# Reshaping a nanobody against a transglycosylase SLT domain

The surface this nanobody covered was a patch of helices and connecting loops, where small nonpolar side chains lay among aromatic rings, charged groups and exposed backbone. It belonged to a transglycosylase SLT domain-containing protein from Alphaproteobacteria.

Target sequence: MKRAVLSAVAGLASLFLTATAQAKIPGITPTTIRDCILAAAKVYREPPAVLLILLNVEGGTLGAVSENSNATVDIGPMQVNQIWIPAVAAHWHASRQATFLALRDNFCANVEAGAWILRQGLDEANGDLWGGVAFYHSHTPEYQRRYLLAVLKQALRLEQSARQPAAGARESSITADTTSNGSGG

Starting nanobody: QVQLQESGGGLVQPGGSLRLSCAASGSISDRDNMGWYRQTPGNQRELVATIIPADIPIYADSLKGRFTISRENAENTVYLQMNSLKPEDTAIYYCKYVKFRRGGGFSVYWGQGTQVTVSS

The two are predicted to dock like this:
């Protein structure tokens, strides 16, 4: 599992710009997705491709509040669990109400919170990437294994999707022909 | 050790605009928080807007769309553009800077405050 996930993440890292250009989150441009992920990844020293994978694994949208079986909610694009609100509020030096609203409605704030939470998990795992990603989701081994499988599946899906349109574009750019794309079809 | 210099407050009519600025005496990092709080007599300081790590603005809910916070990193300055001002926006506005340290601690610096008065 770790080798397959590492390979998929490495493949996606080389395709990150193309993968973000194809991202489809309602109301959010691909440029905004790219810029927010890159900024958060820089601050927390995390691979941008990992943040993109987690964003897609979580599958949330702006305004989303998703109820869990344990009566907590997951909030926004990264599906940040409400148990993090006190810690994120302290981290932001903001009220809990402002923190909840930003997590729900502010895409870049939600991504920054997810990246910060991932950094907590990475530090707890002594820098082990997969330990940190597992801790991002849960400290229960059963849930960690399910999550890492979802991470692998999503990494492979994003890599495959990014290759198909980008492969055609790269070949056209390399051949440098005059107007073949401009004349149609 | 960081000093904060606020400016831009004053008297304005309802519906008017003001732009507050807060200049920091040292370099600010994209890991630090910098923002604005306000206080009316007898009440605690309340968040108006802050810029969190990665240069992301966050606003108090009651201010939707009327206020805009921005940061000019080259000038170590944060701005608060306040539009469509209402009498209830009358308060002392304080600049806050939170410098995070690698050991998990932080230092908090406050400005002296600037009075904003929206005429009765």
């Amino acid at each position: 599992m770790k080798r397959a996930v590492l390979s998929a993440v490495a493949g996606l890292a080389s395709l990150f710009l193309t993968a973000t250009a194809q991202a489809k989150i309602p109301g959010i441009t691909p440029t905004t997705i790219r810029d927010c992920i890159l900024a958060a990844a820089k601050v927390y020293r995390e691979p941008p491709a990992v943040l993109l994978i987690l964003l897609n694994v979580e599958g949330g949208t702006l305004g989303a509040v998703s109820e869990n079986s344990n009566a907590t909610v997951d909030i926004g694009p990264m599906q940040v669990n409400q148990i993090w609100i006190p810690a994120v509020a302290a981290h932001w030096h903001a009220s809990r109400q402002a923190t909840f609203l930003a997590l729900r409605d502010n895409f870049c704030a939600n991504v920054e919170a997810g990246a910060w939470i991932l950094r907590q998990g990475l530090d707890e795992a002594n820098g082990d990437l997969w330990g940190g990603v597992a801790f991002y989701h849960s400290h229960t081994p059963e849930y960690q294994r399910r999550y890492l499988l979802a991470v692998l599946k999503q990494a492979l899906r994003l890599e495959q999707s990014a290759r198909q349109p980008a492969a055609g574009a790269r070949e056209s750019s390399i051949t440098a022909d005059t107007t073949s794309n401009g004349s149609g079809g | 050790q960081v000093q904060l210099q606020e400016s831009g407050g004053g008297l304005v009519q309802p519906g008017g605009s003001l732009r507050l600025s807060c200049a920091a005496s040292g370099s600010i990092s994209d890991r630090d928080n910098m923002g604005w709080y306000r206080q009316t007599p007898g009440n605690q300081r309340e968040l108006v807007a802050t810029i969190i790590p990665a240069d992301i603005p966050i606003y108090a809910d009651s201010l939707k769309g009327r206020f805009t916070i921005s940061r000019e990193n080259a000038e170590n300055t944060v701005y608060l553009q306040m539009n469509s001002l209402k009498p209830e926006d009358t308060a002392i506005y304080y600049c806050k800077y939170v410098k995070f340290r690698r050991g998990g601690g932080f230092s908090v610096y406050w400005g002296q405050g600037t009075q904003v008065t929206v005429s009765s």

All structures here, and all verdicts on whether binding rose, fell or held, came from computation rather than measurement. Residues are numbered sequentially along each chain, not by an antibody scheme.

At the start, the binder's CDR2 loop lay across target Trp92 and the helix carrying Cys108, Ala109 and Glu112. CDR1 approached target His91 and Arg45, while CDR3 and the framework met target His93 and Ala94. This design was the first running best.

## Isoleucine 56 to leucine

The first candidate changed isoleucine 56 to leucine in CDR2, where the isoleucine had rested against target Cys108, Ala109 and Glu112. Predicted engagement with the target faded sharply, and no reliable binding geometry emerged. Leucine is equally large and greasy but branches farther from the backbone, so shape probably mattered against this helix.

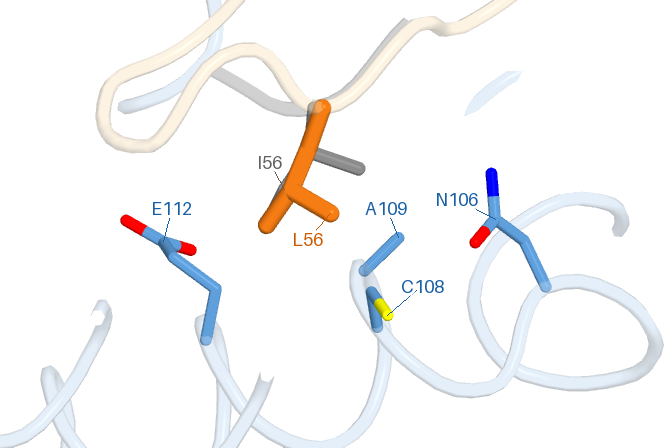
Isoleucine 56 to leucine, overlaid on the earlier pose, with the old side chain gray, the new one orange and target Asn106, Cys108, Ala109 and Glu112 blue. Only one of the repeated predictions is pictured each time, with dashes for its possible hydrogen bonds; the discussion ignores those that don't recur across predictions.

## Lysine 99 to serine

Changing lysine 99 to serine shortened a CDR3 residue that had no lasting contact with the target. The modelled complex was much weaker, with no dependable placement of the binder. The contacts did not explain the loss.

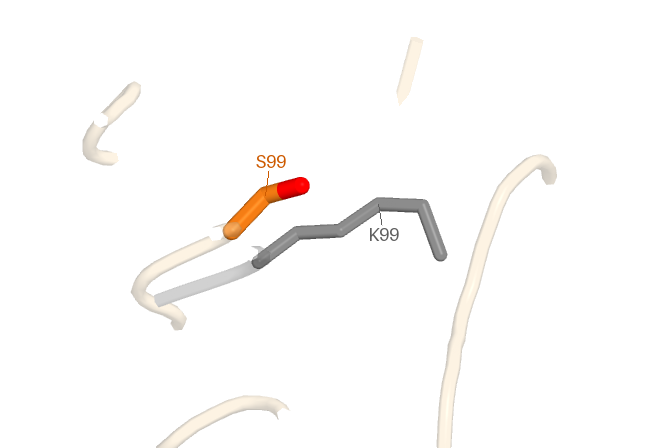
Lysine 99 to serine, with no target residue near enough to draw.

## Arginine 31 to glutamine

In CDR1, arginine 31 to glutamine removed a positive charge that had sat near the target's likewise positive Arg45. This candidate was predicted to underperform the running best by a wide margin, and its position on the target was uncertain. Any relief from repulsion was apparently outweighed by something the contacts did not reveal.

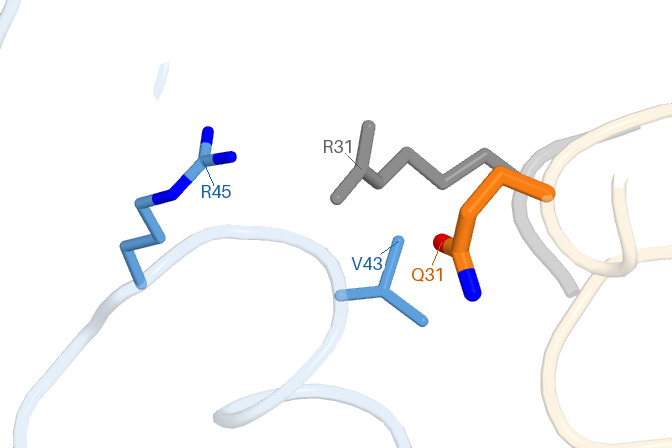
Arginine 31 to glutamine, overlaid on the earlier pose, beside target Val43 and Arg45.

## Aspartate 30 to serine and isoleucine 58 to phenylalanine

This candidate paired aspartate 30 to serine with isoleucine 58 to phenylalanine. Asp30 in CDR1 had grazed target Lys42 and Val43, while Ile58 in CDR2 had nestled against target Trp92 and Ala102. Predicted binding was far worse than that of the running best, without a convincing arrangement of the two proteins. The ring may have crowded that nonpolar spot, though the serine could also have been responsible.

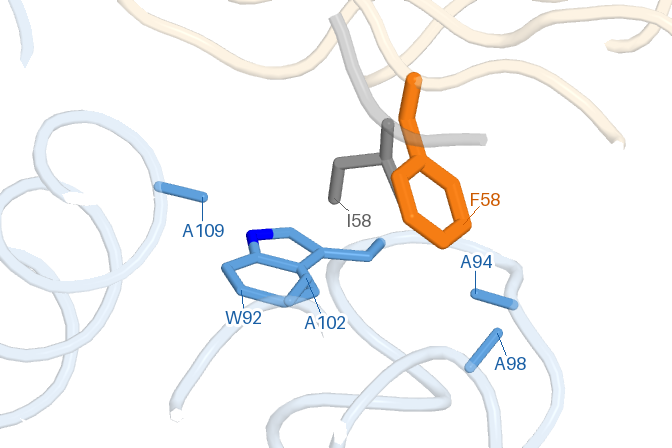
Isoleucine 58 to phenylalanine among target Trp92, Ala94, Ala98, Ala102 and Ala109.

## Arginine 31 to proline and aspartate 55 to glycine

Arginine 31 to proline again altered the neighbor of target Arg45, and aspartate 55 to glycine altered a CDR2 residue with no persistent target contact. Together they seemed to strongly disfavor complex formation in the model, leaving no trustworthy pose. Proline restricts a backbone and glycine loosens it, so either could have reshaped its loop.

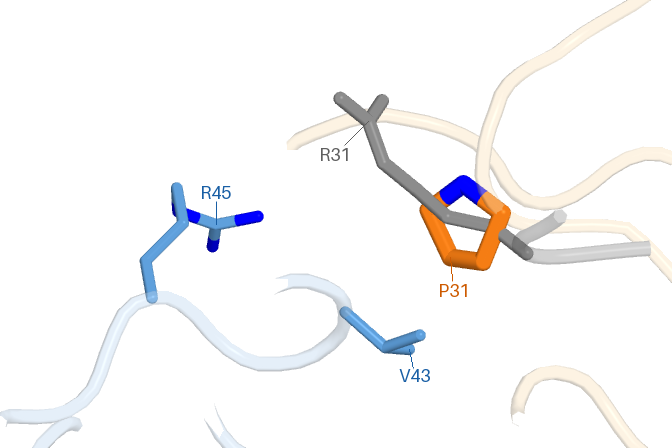
Arginine 31 to proline near target Val43 and Arg45.

## Lysine 96 to tyrosine

At the base of CDR3, lysine 96 to tyrosine replaced a residue that had only brushed target His93. The variant's computed engagement fell steeply, and it found no clear seat on the target. A rigid ring may have fitted poorly where a slender, flexible amine had been.

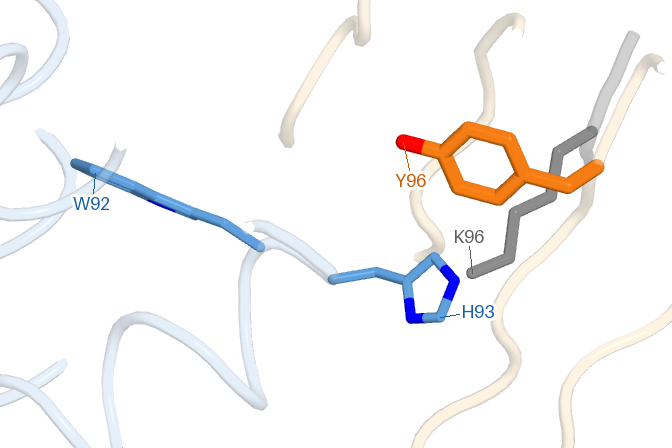
Lysine 96 to tyrosine beside target Trp92 and His93.

## Asparagine 33 to glutamine

Asparagine 33 to glutamine lengthened a CDR1 side chain that had hydrogen-bonded to the backbone of target His91 and Trp92. The predicted complex was tighter, and this candidate became the running best.

Gln33 kept only the bond to His91, but binder Asp30 now pressed against target Val43, and binder Arg31 against Val43 and Tyr44. The extra methylene probably let the amide reach the target backbone while the rest of CDR1 settled more snugly.

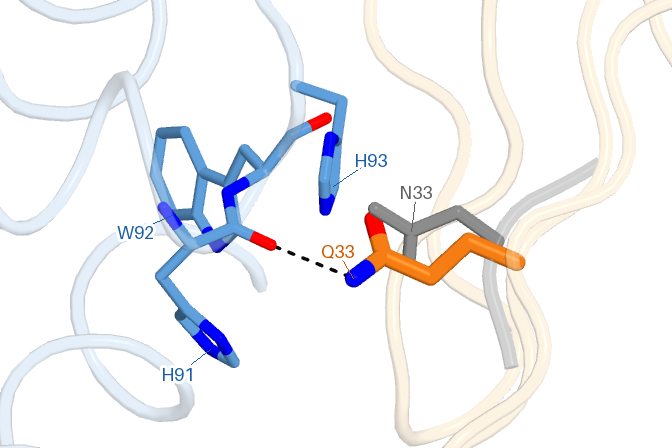
Asparagine 33 to glutamine with target His91, Trp92 and His93.

## Isoleucine 56 to tyrosine and isoleucine 58 to phenylalanine

With Gln33 carried forward, the next candidate combined isoleucine 56 to tyrosine and isoleucine 58 to phenylalanine. The first isoleucine had covered target Cys108, Ala109 and Glu112, and the second Trp92 and Ala102. The pair was predicted to fall far short of the running best, with no credible docked structure. Target alanines allow a close approach, which may have left little room for rings, but the two effects could not be separated.

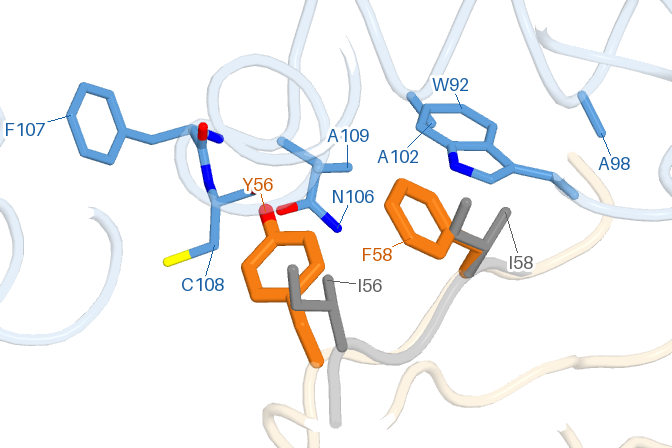
Isoleucine 56 to tyrosine and isoleucine 58 to phenylalanine, overlaid on the earlier pose, near target Trp92, Ala102, Cys108 and Ala109.

## Arginine 31 to lysine and proline 53 to arginine

Arginine 31 to lysine came with proline 53 to arginine. Arg31 had leaned on target Val43 and Tyr44, and Pro53 in CDR2 on target His91 and Glu112. Computed binding was much worse than that of the running best.

The binder adopted a different pose, with Lys31 against target Asp128 and Arg53 skimming target Trp130 and Leu148. An arginine might have paired with Glu112, but was perhaps too bulky for the original site. The lysine's share of the loss was unknown.

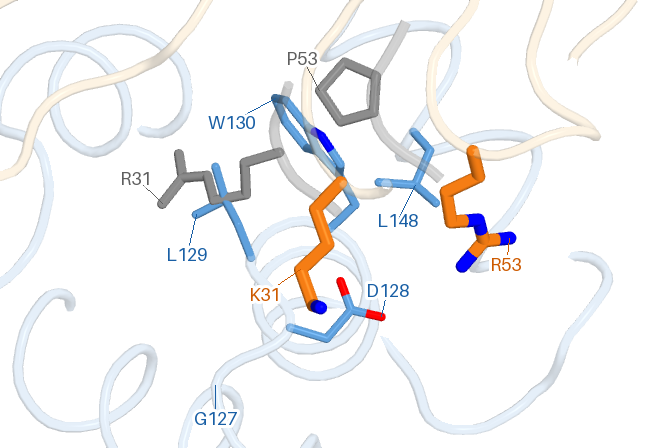
Proline 53 to arginine and arginine 31 to lysine, with the old binder overlaid on the new pose, near target Asp128, Trp130 and Leu148.

## Aspartate 30 to asparagine and proline 53 to glycine

Aspartate 30 to asparagine neutralized a residue touching target Val43, while proline 53 to glycine removed the ring lying against target His91 and Glu112. In the model, these substitutions heavily disfavored the complex, and no pose could be trusted. A floppier CDR2, a lost negative charge near target Lys42, or both could have been the cause.

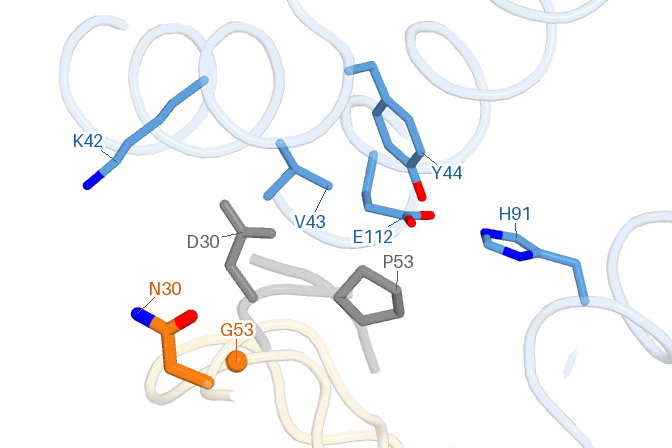
Proline 53 to glycine and aspartate 30 to asparagine, overlaid on the earlier pose, with target Lys42, Val43, Tyr44, His91 and Glu112.

## Isoleucine 56 to asparagine

Isoleucine 56 to asparagine put a polar amide where hydrocarbon had met target Cys108, Ala109 and Glu112. Predicted engagement dropped greatly, and the binder's placement was unresolved. Taken with the leucine result, this suggested that the spot needed both nonpolar character and isoleucine's particular branching.

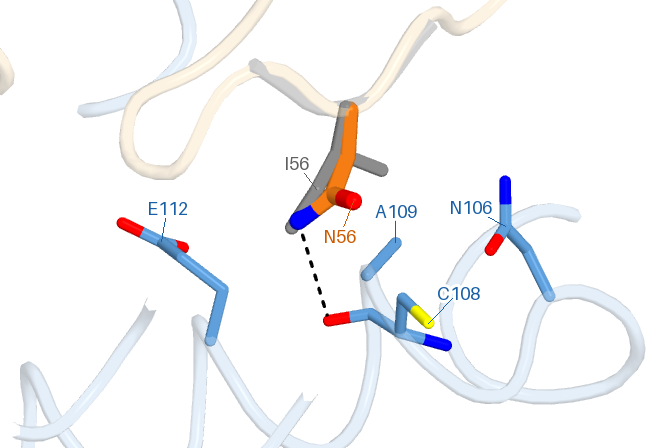
Isoleucine 56 to asparagine facing target Asn106, Cys108, Ala109 and Glu112.

## Aspartate 30 to leucine and isoleucine 58 to phenylalanine

Aspartate 30 to leucine, next to target Val43, was joined by isoleucine 58 to phenylalanine, over target Trp92 and Ala102. The modelled complex was far weaker and lacked a well-defined geometry. Every candidate carrying Phe58 had fared badly, which cast suspicion on the ring, although it was never tried alone.

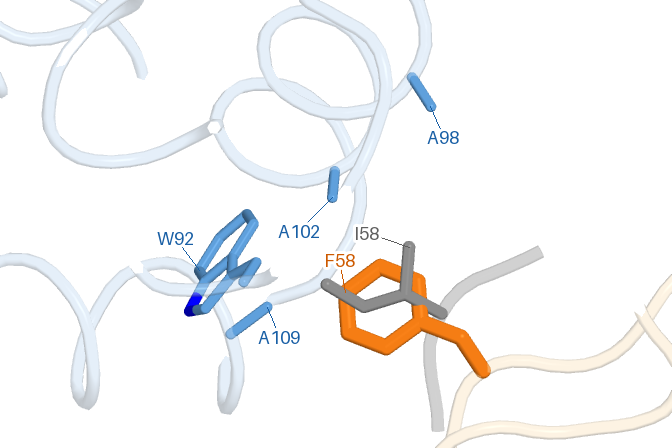
Isoleucine 58 to phenylalanine near target Trp92, Ala98, Ala102 and Ala109.

## Lysine 99 to serine and phenylalanine 100 to arginine

This candidate combined lysine 99 to serine with phenylalanine 100 to arginine, at CDR3 positions that had made no consistent target contact. It was predicted to outperform the running best, and both substitutions were carried forward.

Ser99 stayed off the target, while Arg100 hydrogen-bonded to the backbone of target His91. Binder Gln33 switched from that backbone to Trp92's, and binder Lys96 now lay against target His93 and hydrogen-bonded to it. Binder Arg31 let go of target Val43 and Tyr44.

Arginine's long reach and hydrogen-bond donors suit exposed backbone carbonyls, so the richer polar network plausibly helped. Ser99 had fared badly alone, but that was before Gln33, and Arg100 was never isolated, so the credit belonged to the pair.

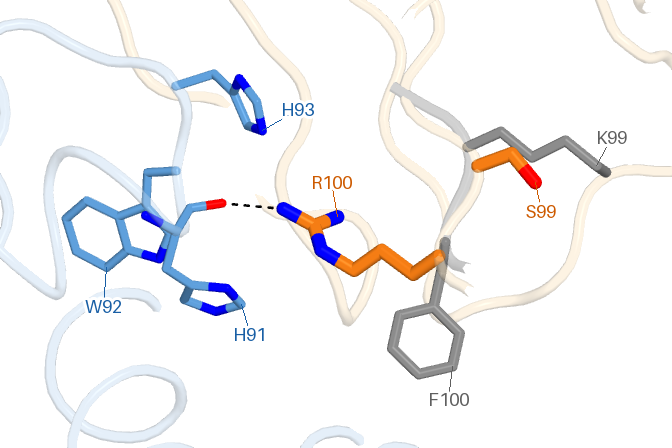
Phenylalanine 100 to arginine and lysine 99 to serine with target His91, Trp92 and His93.

## Phenylalanine 106 to valine

Phenylalanine 106 to valine shrank a CDR3 residue that had rested on target His93. Predicted binding was better than that of the running best, and the candidate took its place.

Val106 had no stable target contact, but over in CDR1, binder Asp30 gained a salt bridge to target Lys42. Removing the ring may have let the binder shift enough to bring those opposite charges together.

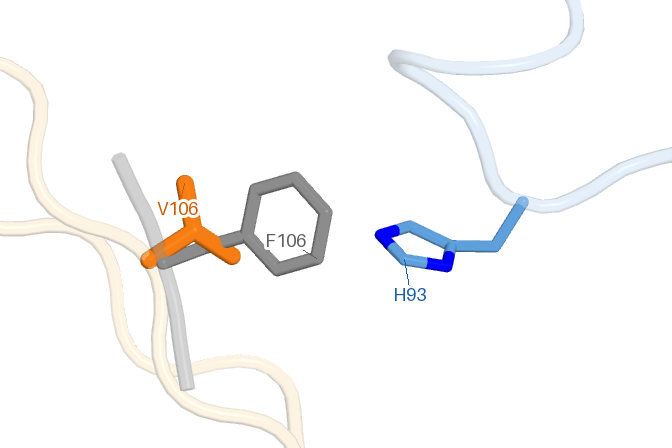
Phenylalanine 106 to valine near target His93.

## Isoleucine 52 to threonine

In CDR2, isoleucine 52 to threonine added a hydroxyl where the side chain had been wedged against target Trp92 and Glu112. Relative to the running best, the substitution seemed to disfavor the modelled complex, and it was not kept.

Thr52 still touched Trp92 and hydrogen-bonded to Glu112. Binder Ala54 left target Ala39 to contact Glu112 and bond to it through the backbone, and binder Ile58 reached target Ala98. However, binder Asp30 lost both Lys42 and Val43. The new bonds apparently did not repay the loosened CDR1.

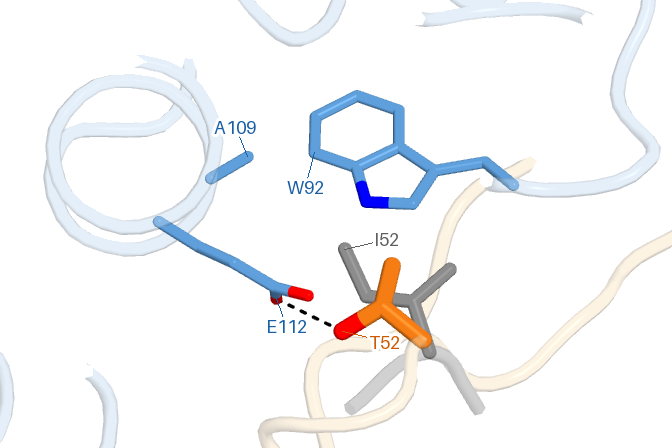
Isoleucine 52 to threonine with target Trp92, Ala109 and Glu112.

## Proline 53 to serine

Proline 53 to serine replaced a ring that by now only lightly touched target Val43, Tyr44, His91 and Glu112. The variant's predicted engagement faded severely.

Ser53 met Val43 and hydrogen-bonded to Glu112, but binder Asp30 again lost its salt bridge to Lys42 and its contact with Val43. Proline's value probably lay in holding the loop's shape, consistent with the poor results for candidates carrying arginine or glycine here.

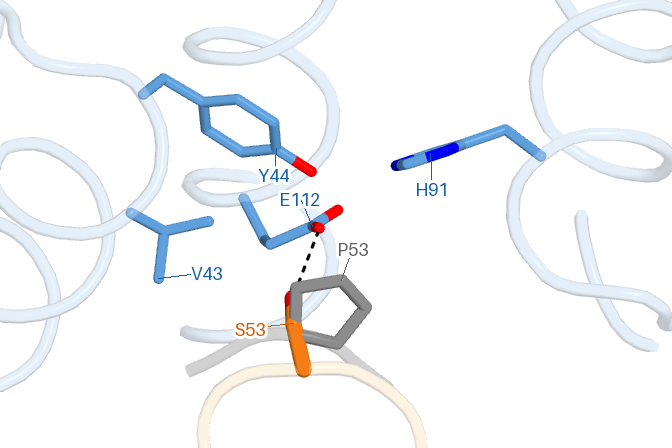
Proline 53 to serine among target Val43, Tyr44, His91 and Glu112.

## The resulting design

The overall best carried asparagine 33 to glutamine, lysine 99 to serine, phenylalanine 100 to arginine and phenylalanine 106 to valine. It was predicted to bind far better than the starting nanobody, with a confidently modelled interface.

Final nanobody: QVQLQESGGGLVQPGGSLRLSCAASGSISDRDQMGWYRQTPGNQRELVATIIPADIPIYADSLKGRFTISRENAENTVYLQMNSLKPEDTAIYYCKYVSRRRGGGVSVYWGQGTQVTVSS

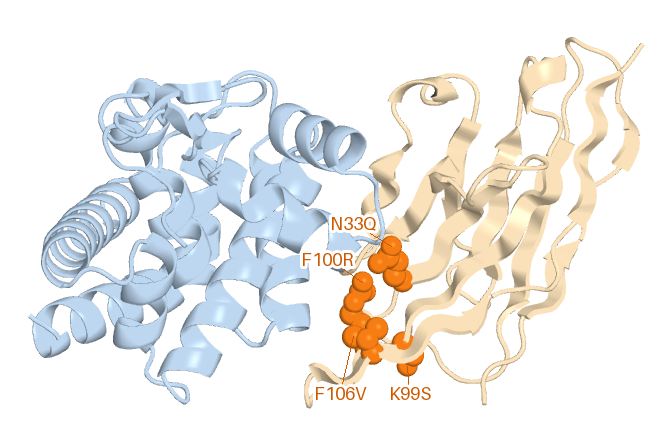
The whole final complex, with the target pale blue, the binder pale orange and the side chains that differ from the start as orange spheres.

## What this target wants from a binder

The predictions favored a closely fitted nonpolar CDR2: Ile52 on target Trp92 and Glu112, Ile56 on Cys108, Ala109 and Glu112, and Ile58 on Trp92 and Ala102, with proline kept at 53.

Along target His91 to His93, they favored hydrogen-bond donors with reach. Binder Arg100, introduced with Ser99, bonded to the His91 backbone, Gln33 to the Trp92 backbone and Lys96 to His93. Framework Tyr37 also held the His93 backbone, though it was never varied. At binder position 106, valine was preferred to phenylalanine.

At the edge, the favored design set binder Asp30 against target Lys42 and Val43. Hydrogen bonds to Glu112 gained at the cost of that contact were poor trades. The predictions also argued against reshaped or polar side chains at binder position 56, tyrosine at 96, replacing Arg31 and, less certainly, an aromatic ring at 58.